A lysine on a loop of Spaetzle, the Toll ligand of Drosophila melanogaster, is the landmark of this site: both helices of the starting minibinder meet it. Every structure and binding outcome here comes from computation, not measurement.

Target: VGGSDERFLCRSIRKLVYPKKGLRADDTWQLIVNNDEYKQAIQIEECEGADQPCDFAANFPQSYNPICKQHYTQQTLASIKSDGELDVVQNSFKIPSCCKCALKTGLEHHHHHH

Starting binder, the first running best: MEEEEDDLEIIEWLIQLIKKIMKMLEKLKKKGDDEDFEKKKKKLKRILKILMNILFSAMKELEEELQ

This is the structural model for those sequences.
């Protein structure tokens, strides 16, 4: 599913995971409820080469810098709030969602600015 | 190997939370005349069960990694 034969410029792996911890948008870790009795599956997509050149980078003009970037989305999961008050809460977690080829030095309209 | 380190961190984290809940439950046991304390005690017991189940799951995964 994320392969070079479809001309995707960044390779990635999709997998189903049952995380026991996750990173919230405020960069704090929290335990996620996943055990044999209660499962919260999420599908993730991780870059195989985050921050590396995209496929076919040599075919871009030298003024472009095509780099594979890991993107994230928010997903709500049942988790354990542990800072002061213990509770089971629904929280939003930062989840790897896709891998995109990004041009770091700007768009073609702006490549002449020095 | 990397999964072993993550499982150990989660296990340590769970143990600390379980110890916290046990202390909170002991304090509530001493205050046994208040209906609000009974609701809090029931909630903490539910959370304790959830944490114990996560702990057992993590310990099983660690045991499988060591084989």
């Amino acid at each position: 599913v994320g392969g070079s034969d479809e001309r995707f410029l960044c390779r990635s792996i999709r997998k189903l995971v049952y995380p026991k911890k996750g990173l919230r948008a405020d960069d704090t870790w929290q335990l996620i409820v996943n055990n044999d009795e209660y499962k919260q599956a999420i599908q993730i997509e991780e870059c195989e080469g985050a921050d590396q050149p995209c496929d076919f980078a040599a075919n871009f003009p030298q003024s472009y810098n095509p780099i594979c970037k890991q993107h994230y989305t928010q997903q709500t999961l049942a988790s354990i709030k542990s800072d002061g008050e213990l509770d089971v809460v629904q929280n939003s977690f930062k989840i790897p969602s896709c891998c995109k080829c990004a041009l770091k030095t700007g768009l073609e309209h702006h490549h002449h600015h020095h | 190997m990397e999964e072993e380190e993550d499982d150990l961190e989660i296990i340590e984290w769970l143990i600390q939370l379980i110890k916290k809940i046990m202390k909170m439950l002991e304090k509530l046991k001493k205050k046994g005349d208040d209906e609000d304390f009974e609701k809090k005690k029931k909630k903490l017991k539910r959370i304790l069960k959830i944490l114990m189940n996560i702990l057992f799951s993590a310990m099983k995964e660690l045991e499988e990694e060591l084989q």

What does tyrosine in place of Ala58 do in the binder's second helix?

Prediction: It impairs binding. Ala58 rests against the target's Lys20, and the mutant cannot be placed with confidence. There may be too little room for a ring.

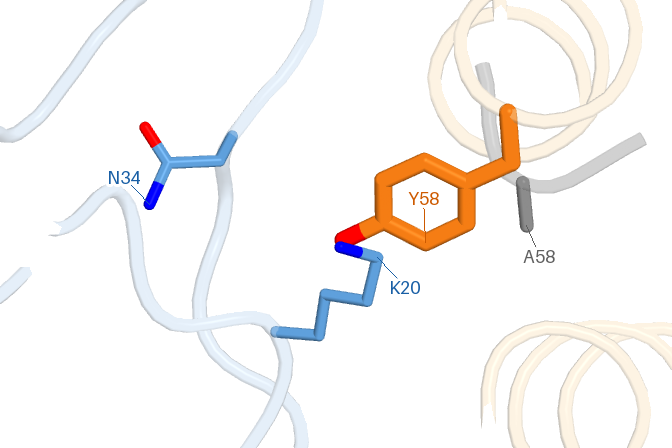
Tyrosine in place of Ala58 near target Lys20 and Asn34, with the old side chain gray, the new one orange and target residues blue. These views use one predicted model apiece and draw its polar contacts as dashes; the text follows the consensus of the predictions, so the two can differ.

How about tyrosine in place of Trp13 and serine in place of Leu17, in the first helix?

Prediction: Binding is greatly impaired. Trp13 lies against target Lys21, Trp29, Gln30 and Leu31, while Leu17 grazes Leu31, Ser82 and Leu86. The mutant's pose is uncertain, and either mutation could be responsible.

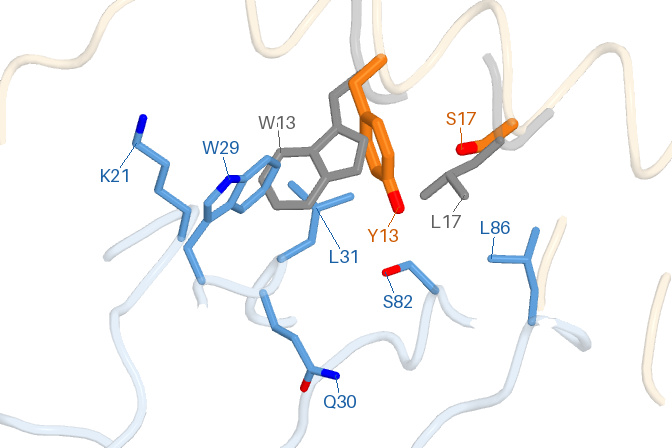
Tyrosine at 13 and serine at 17, with target Lys21, Trp29, Leu31 and Leu86.

What follows from glycine in place of Asn53 and lysine in place of Ser57?

Prediction: The pair impairs binding. Asn53 hydrogen-bonds to target Glu37, and Ser57 to target Lys20. No reliable pose emerges, perhaps because the new lysine faces a like charge.

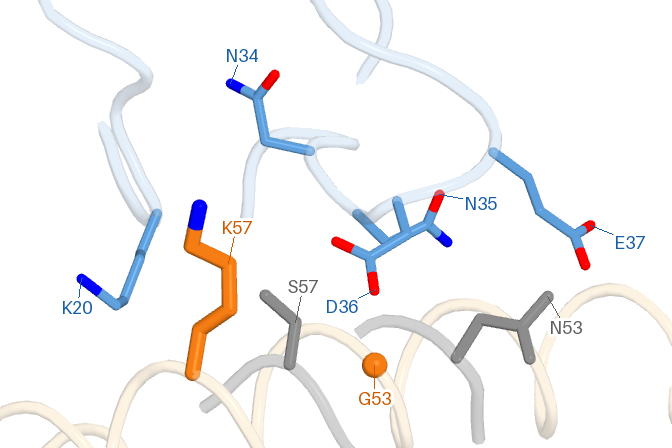
Lysine at 57 and glycine at 53, with target Lys20, Asn35 and Glu37.

What about valine in place of Ile21, aspartate in place of Ile47 and serine in place of Ala58?

Prediction: These impair binding severely, leaving no dependable pose. Both isoleucines touch target Leu86, and Ile47 also meets Asp87. An aspartate should suit neither neighbor, though its effect is not isolated.

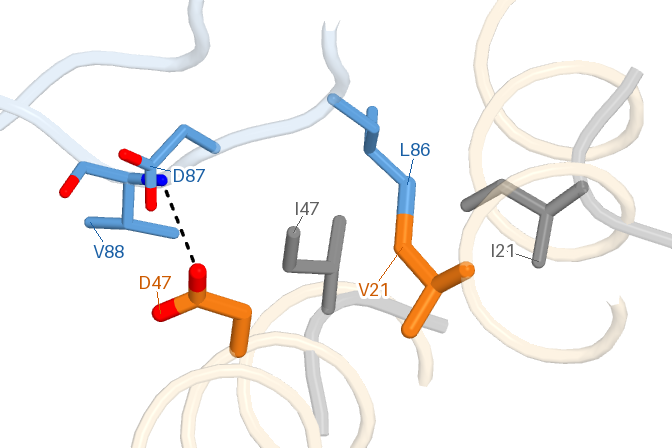
Aspartate at 47 and valine at 21, with target Leu86, Asp87 and Val88.

How does the binder fare with aspartate in place of Ile10 and serine in place of Ile50?

Prediction: Binding is strongly impaired, and the pose is unresolved. Ile10 leans on target Lys20 and Lys21, and Ile50 on Val33. Small polar replacements probably give up that hydrophobic cover.

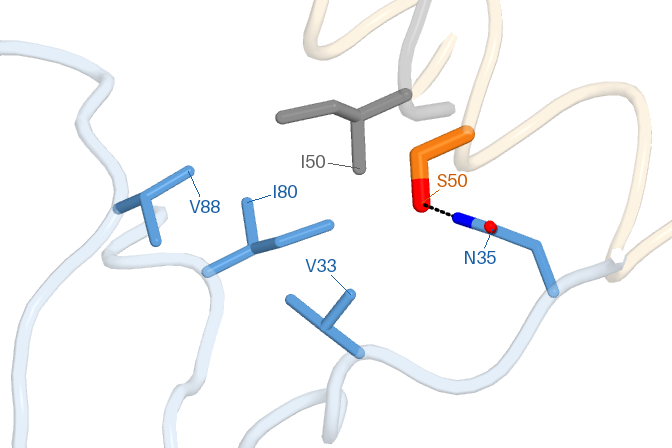
Serine in place of Ile50, with target Val33, Asn35, Ile80 and Val88.

What comes of lysine in place of Glu9, lysine in place of Ile21 and isoleucine in place of Lys60?

Prediction: They impair binding sharply. Glu9 and Lys60 form salt bridges with target Lys21 and Asp36, respectively, and Ile21 covers Leu86. The new side chains suit none of these roles, which may explain why no pose is convincing.

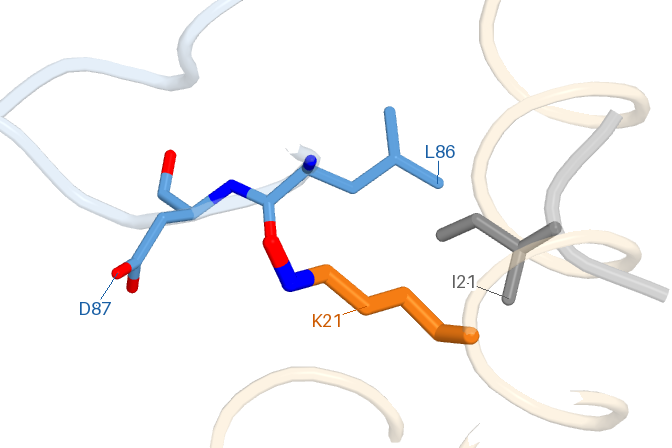
Lysine in place of Ile21, with target Leu86 and Asp87.

And phenylalanine in place of Leu51, with valine in place of Ala58?

Prediction: A large impairment of binding results. Leu51 sits against target Ile80, and Ala58 against Lys20. With no trustworthy pose, crowding by the larger side chains is only a guess.

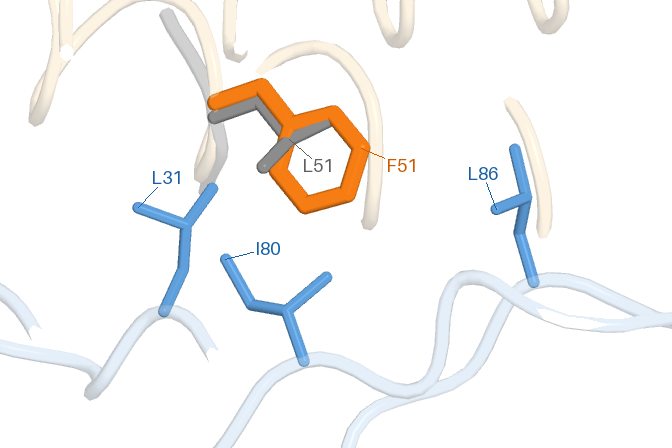
Phenylalanine in place of Leu51, with target Leu31, Ile80 and Leu86.

What does glutamine in place of Arg46 do in the second helix?

Prediction: It impairs binding. Neither side chain holds the target steadily, so any effect seems indirect. Binder Lys49 gains a salt bridge to target Glu37, while Asn53 loses its hydrogen bond there and Ile10 leaves target Lys20.

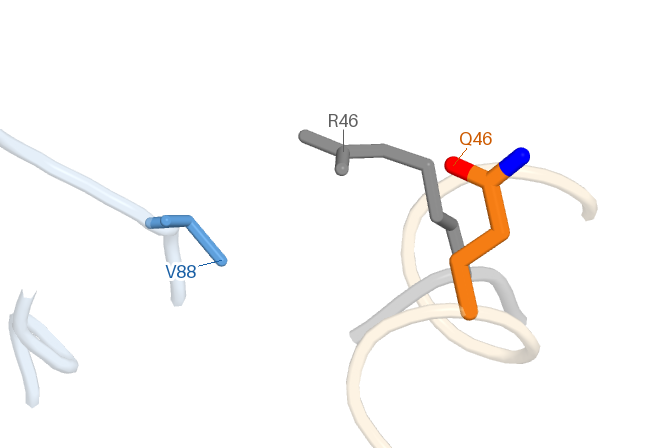
Glutamine in place of Arg46, with target Val88.

What happens with methionine in place of Ile54, in the same helix?

Prediction: Binding improves greatly, and this mutant becomes the running best. Ile54 lies against target Lys20, whereas methionine reaches Val33 and Ile80. Its longer, flexible side chain plausibly fits that hydrophobic patch better. Binder Ile10 also gains contact with target Leu31.

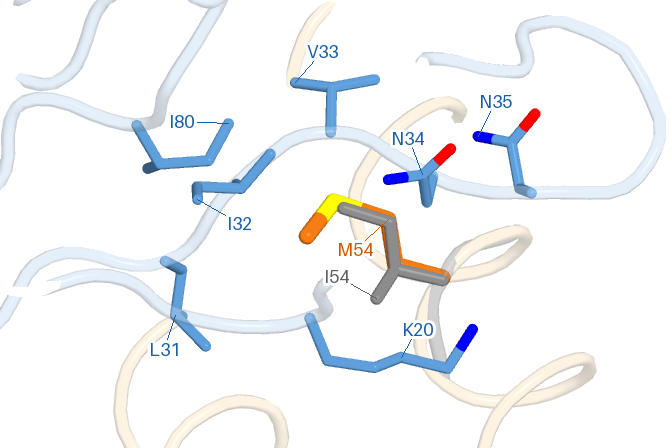
Methionine in place of Ile54, with target Lys20, Val33 and Ile80.

Building on Met54, what of valine in place of Glu2, in the N-terminal tail, and aspartate in place of Trp13?

Prediction: Together they impair binding. The previously free position 2 settles on target Pro19, Gly22, Ile42 and Ile95. Asp13 pairs with target Lys21 but gives up tryptophan's contacts with Trp29 and Gln30. Binder Leu17 and Met54 lose Ser82 and Ile80, respectively, so the losses may outweigh the gains.

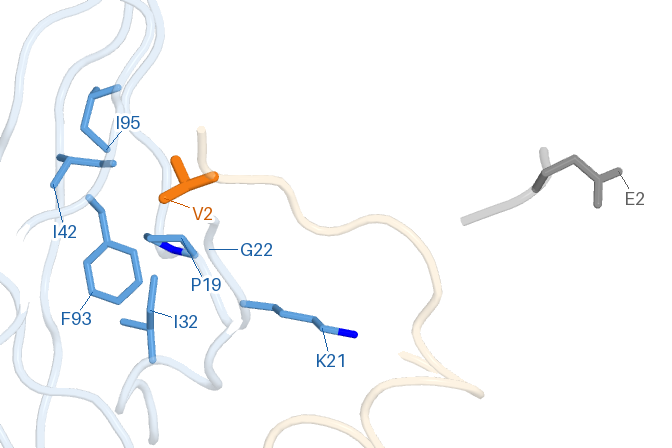
Valine in place of Glu2, with target Pro19, Gly22, Ile42 and Ile95, the old binder overlaid on the new pose.

How about glycine in place of Asn53 and arginine in place of Lys60?

Prediction: This pair improves binding and joins Met54 in the running best. Arg60 forms a salt bridge with target Asp36, which Lys60 no longer holds steadily. Gly53 forfeits the hydrogen bond to Glu37, but may let target Asn35 approach, since binder Ile50 gains a backbone hydrogen bond to it. Neither mutation can claim sole credit.

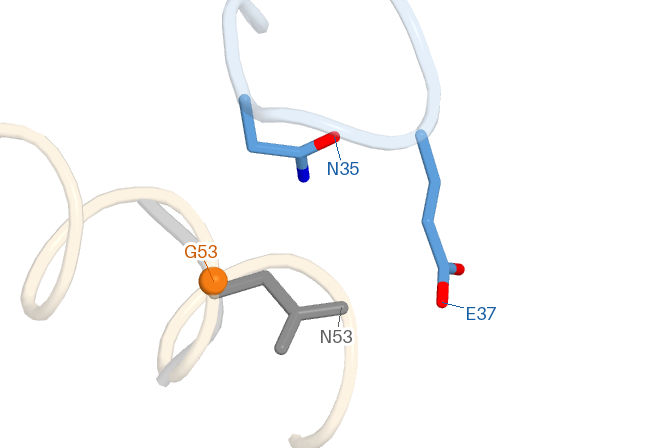
Glycine in place of Asn53, with target Asn35 and Glu37.

What does arginine in place of Lys43 bring to the second helix?

Prediction: Binding is essentially unchanged, so lysine stays. Both form a salt bridge with target Asp87, suggesting that either positive side chain serves.

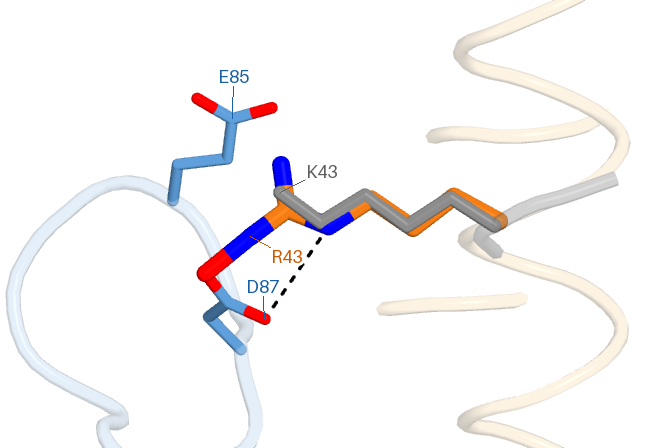
Arginine in place of Lys43, with target Glu85 and Asp87.

What about phenylalanine in place of Glu3 and isoleucine in place of Met22?

Prediction: Binding stays about level, and neither is kept. Neither binder position engages the target steadily, before or after.

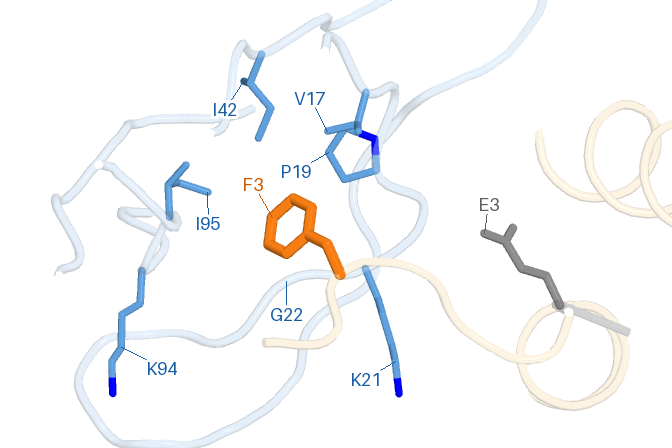
Phenylalanine in place of Glu3, with target Pro19, Ile42 and Ile95, the old binder overlaid on the new pose.

And phenylalanine in place of Met24, with alanine in place of Lys49?

Prediction: There is little change in binding, and the running best stands. Met24 only brushes target Leu86, and Lys49 Glu37, so losing these contacts apparently costs little.

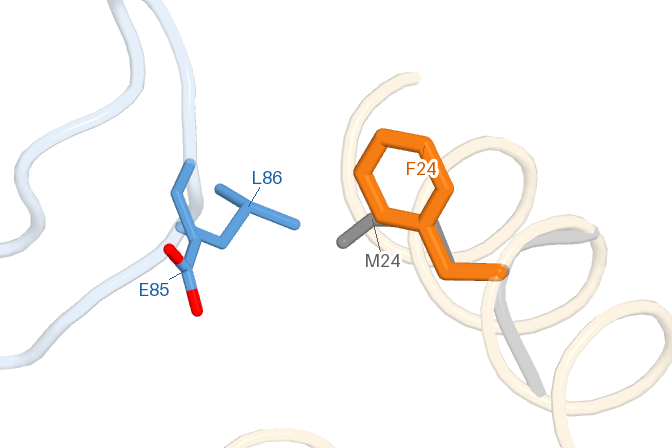
Phenylalanine in place of Met24, with target Glu85 and Leu86.

What follows from valine in place of Glu9, leucine in place of Ile10 and isoleucine in place of Glu61?

Prediction: The trio impairs binding. Positions 9 and 10 lose touch with target Lys21, and Ile61 cannot keep glutamate's salt bridge to Lys20. Binder Leu51 and Met54 also leave target Ile80. Any of these losses could contribute.

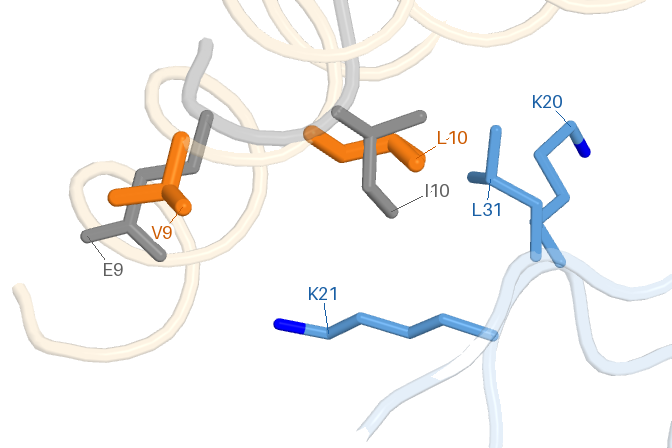
Leucine at 10 and valine at 9, with target Lys20, Lys21 and Leu31.

What comes of asparagine in place of Met1, phenylalanine in place of Glu3 and aspartate in place of Trp13?

Prediction: Binding improves, and all three are kept. The once loose tail docks: Phe3 nestles among target Pro19, Ile42, Ile44 and Ile95, while Asn1 just grazes Trp29. Binder Glu2 hydrogen-bonds to target Tyr72 and the Leu23 backbone, despite nearby Glu46's like charge. Asp13 trades the Trp29 and Gln30 contacts for a salt bridge to Lys21. Phe3 and Asp13 each appear in earlier mutants that bring no gain, so the benefit may depend on the combination.

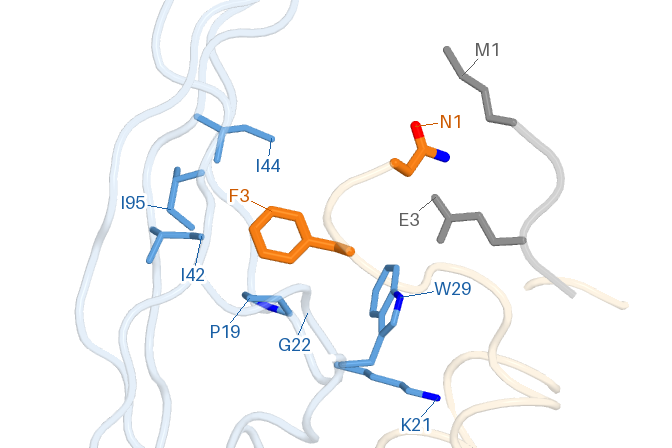
Phenylalanine at 3 and asparagine at 1, with target Pro19, Trp29, Ile42, Ile44 and Ile95, the old binder overlaid on the new pose.

This mutant is the overall best, predicted to bind far better than the start: NEFEEDDLEIIEDLIQLIKKIMKMLEKLKKKGDDEDFEKKKKKLKRILKILMGMLFSAMRELEEELQ

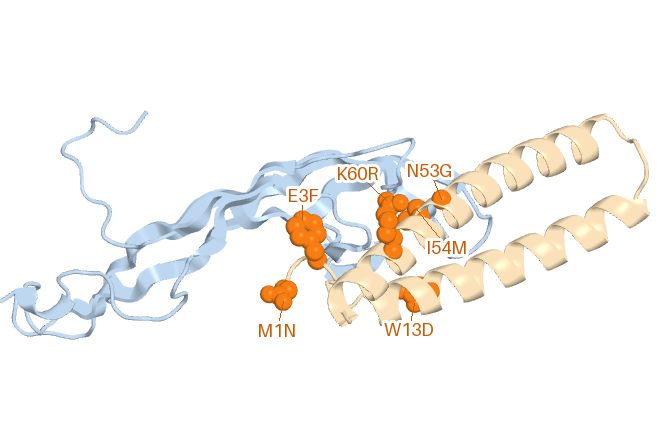
The final complex, target pale blue and binder pale orange, with side chains that differ from the start as orange spheres.

So what does Spaetzle want? The predictions favor a hydrophobic center, with binder Ile21 and Ile47 on target Leu86, Leu51 on Ile80, and Ile50 and Met54 on Val33. Methionine at 54 is the only gain traced to a single mutation, although its own Ile80 contact is absent from the final design.

Around that center they favor complementary charges: binder Glu61 for target Lys20, Arg60 for Asp36, and lysine or arginine at 43 for Asp87. Binder Ile10, Ser57 and a small Ala58 also attend target Lys20, and Gly53 is favored in company with Arg60. Together with Asn1 and an Asp13 facing target Lys21, they favor Phe3 in the patch around Ile42 and Ile95.

They disfavor tyrosine at 58 and glutamine at 46. Less certainly, since these mutations come in groups, they argue against polar or charged side chains at 10, 21, 47 and 50, a ring at 51, and lysines facing the target's own.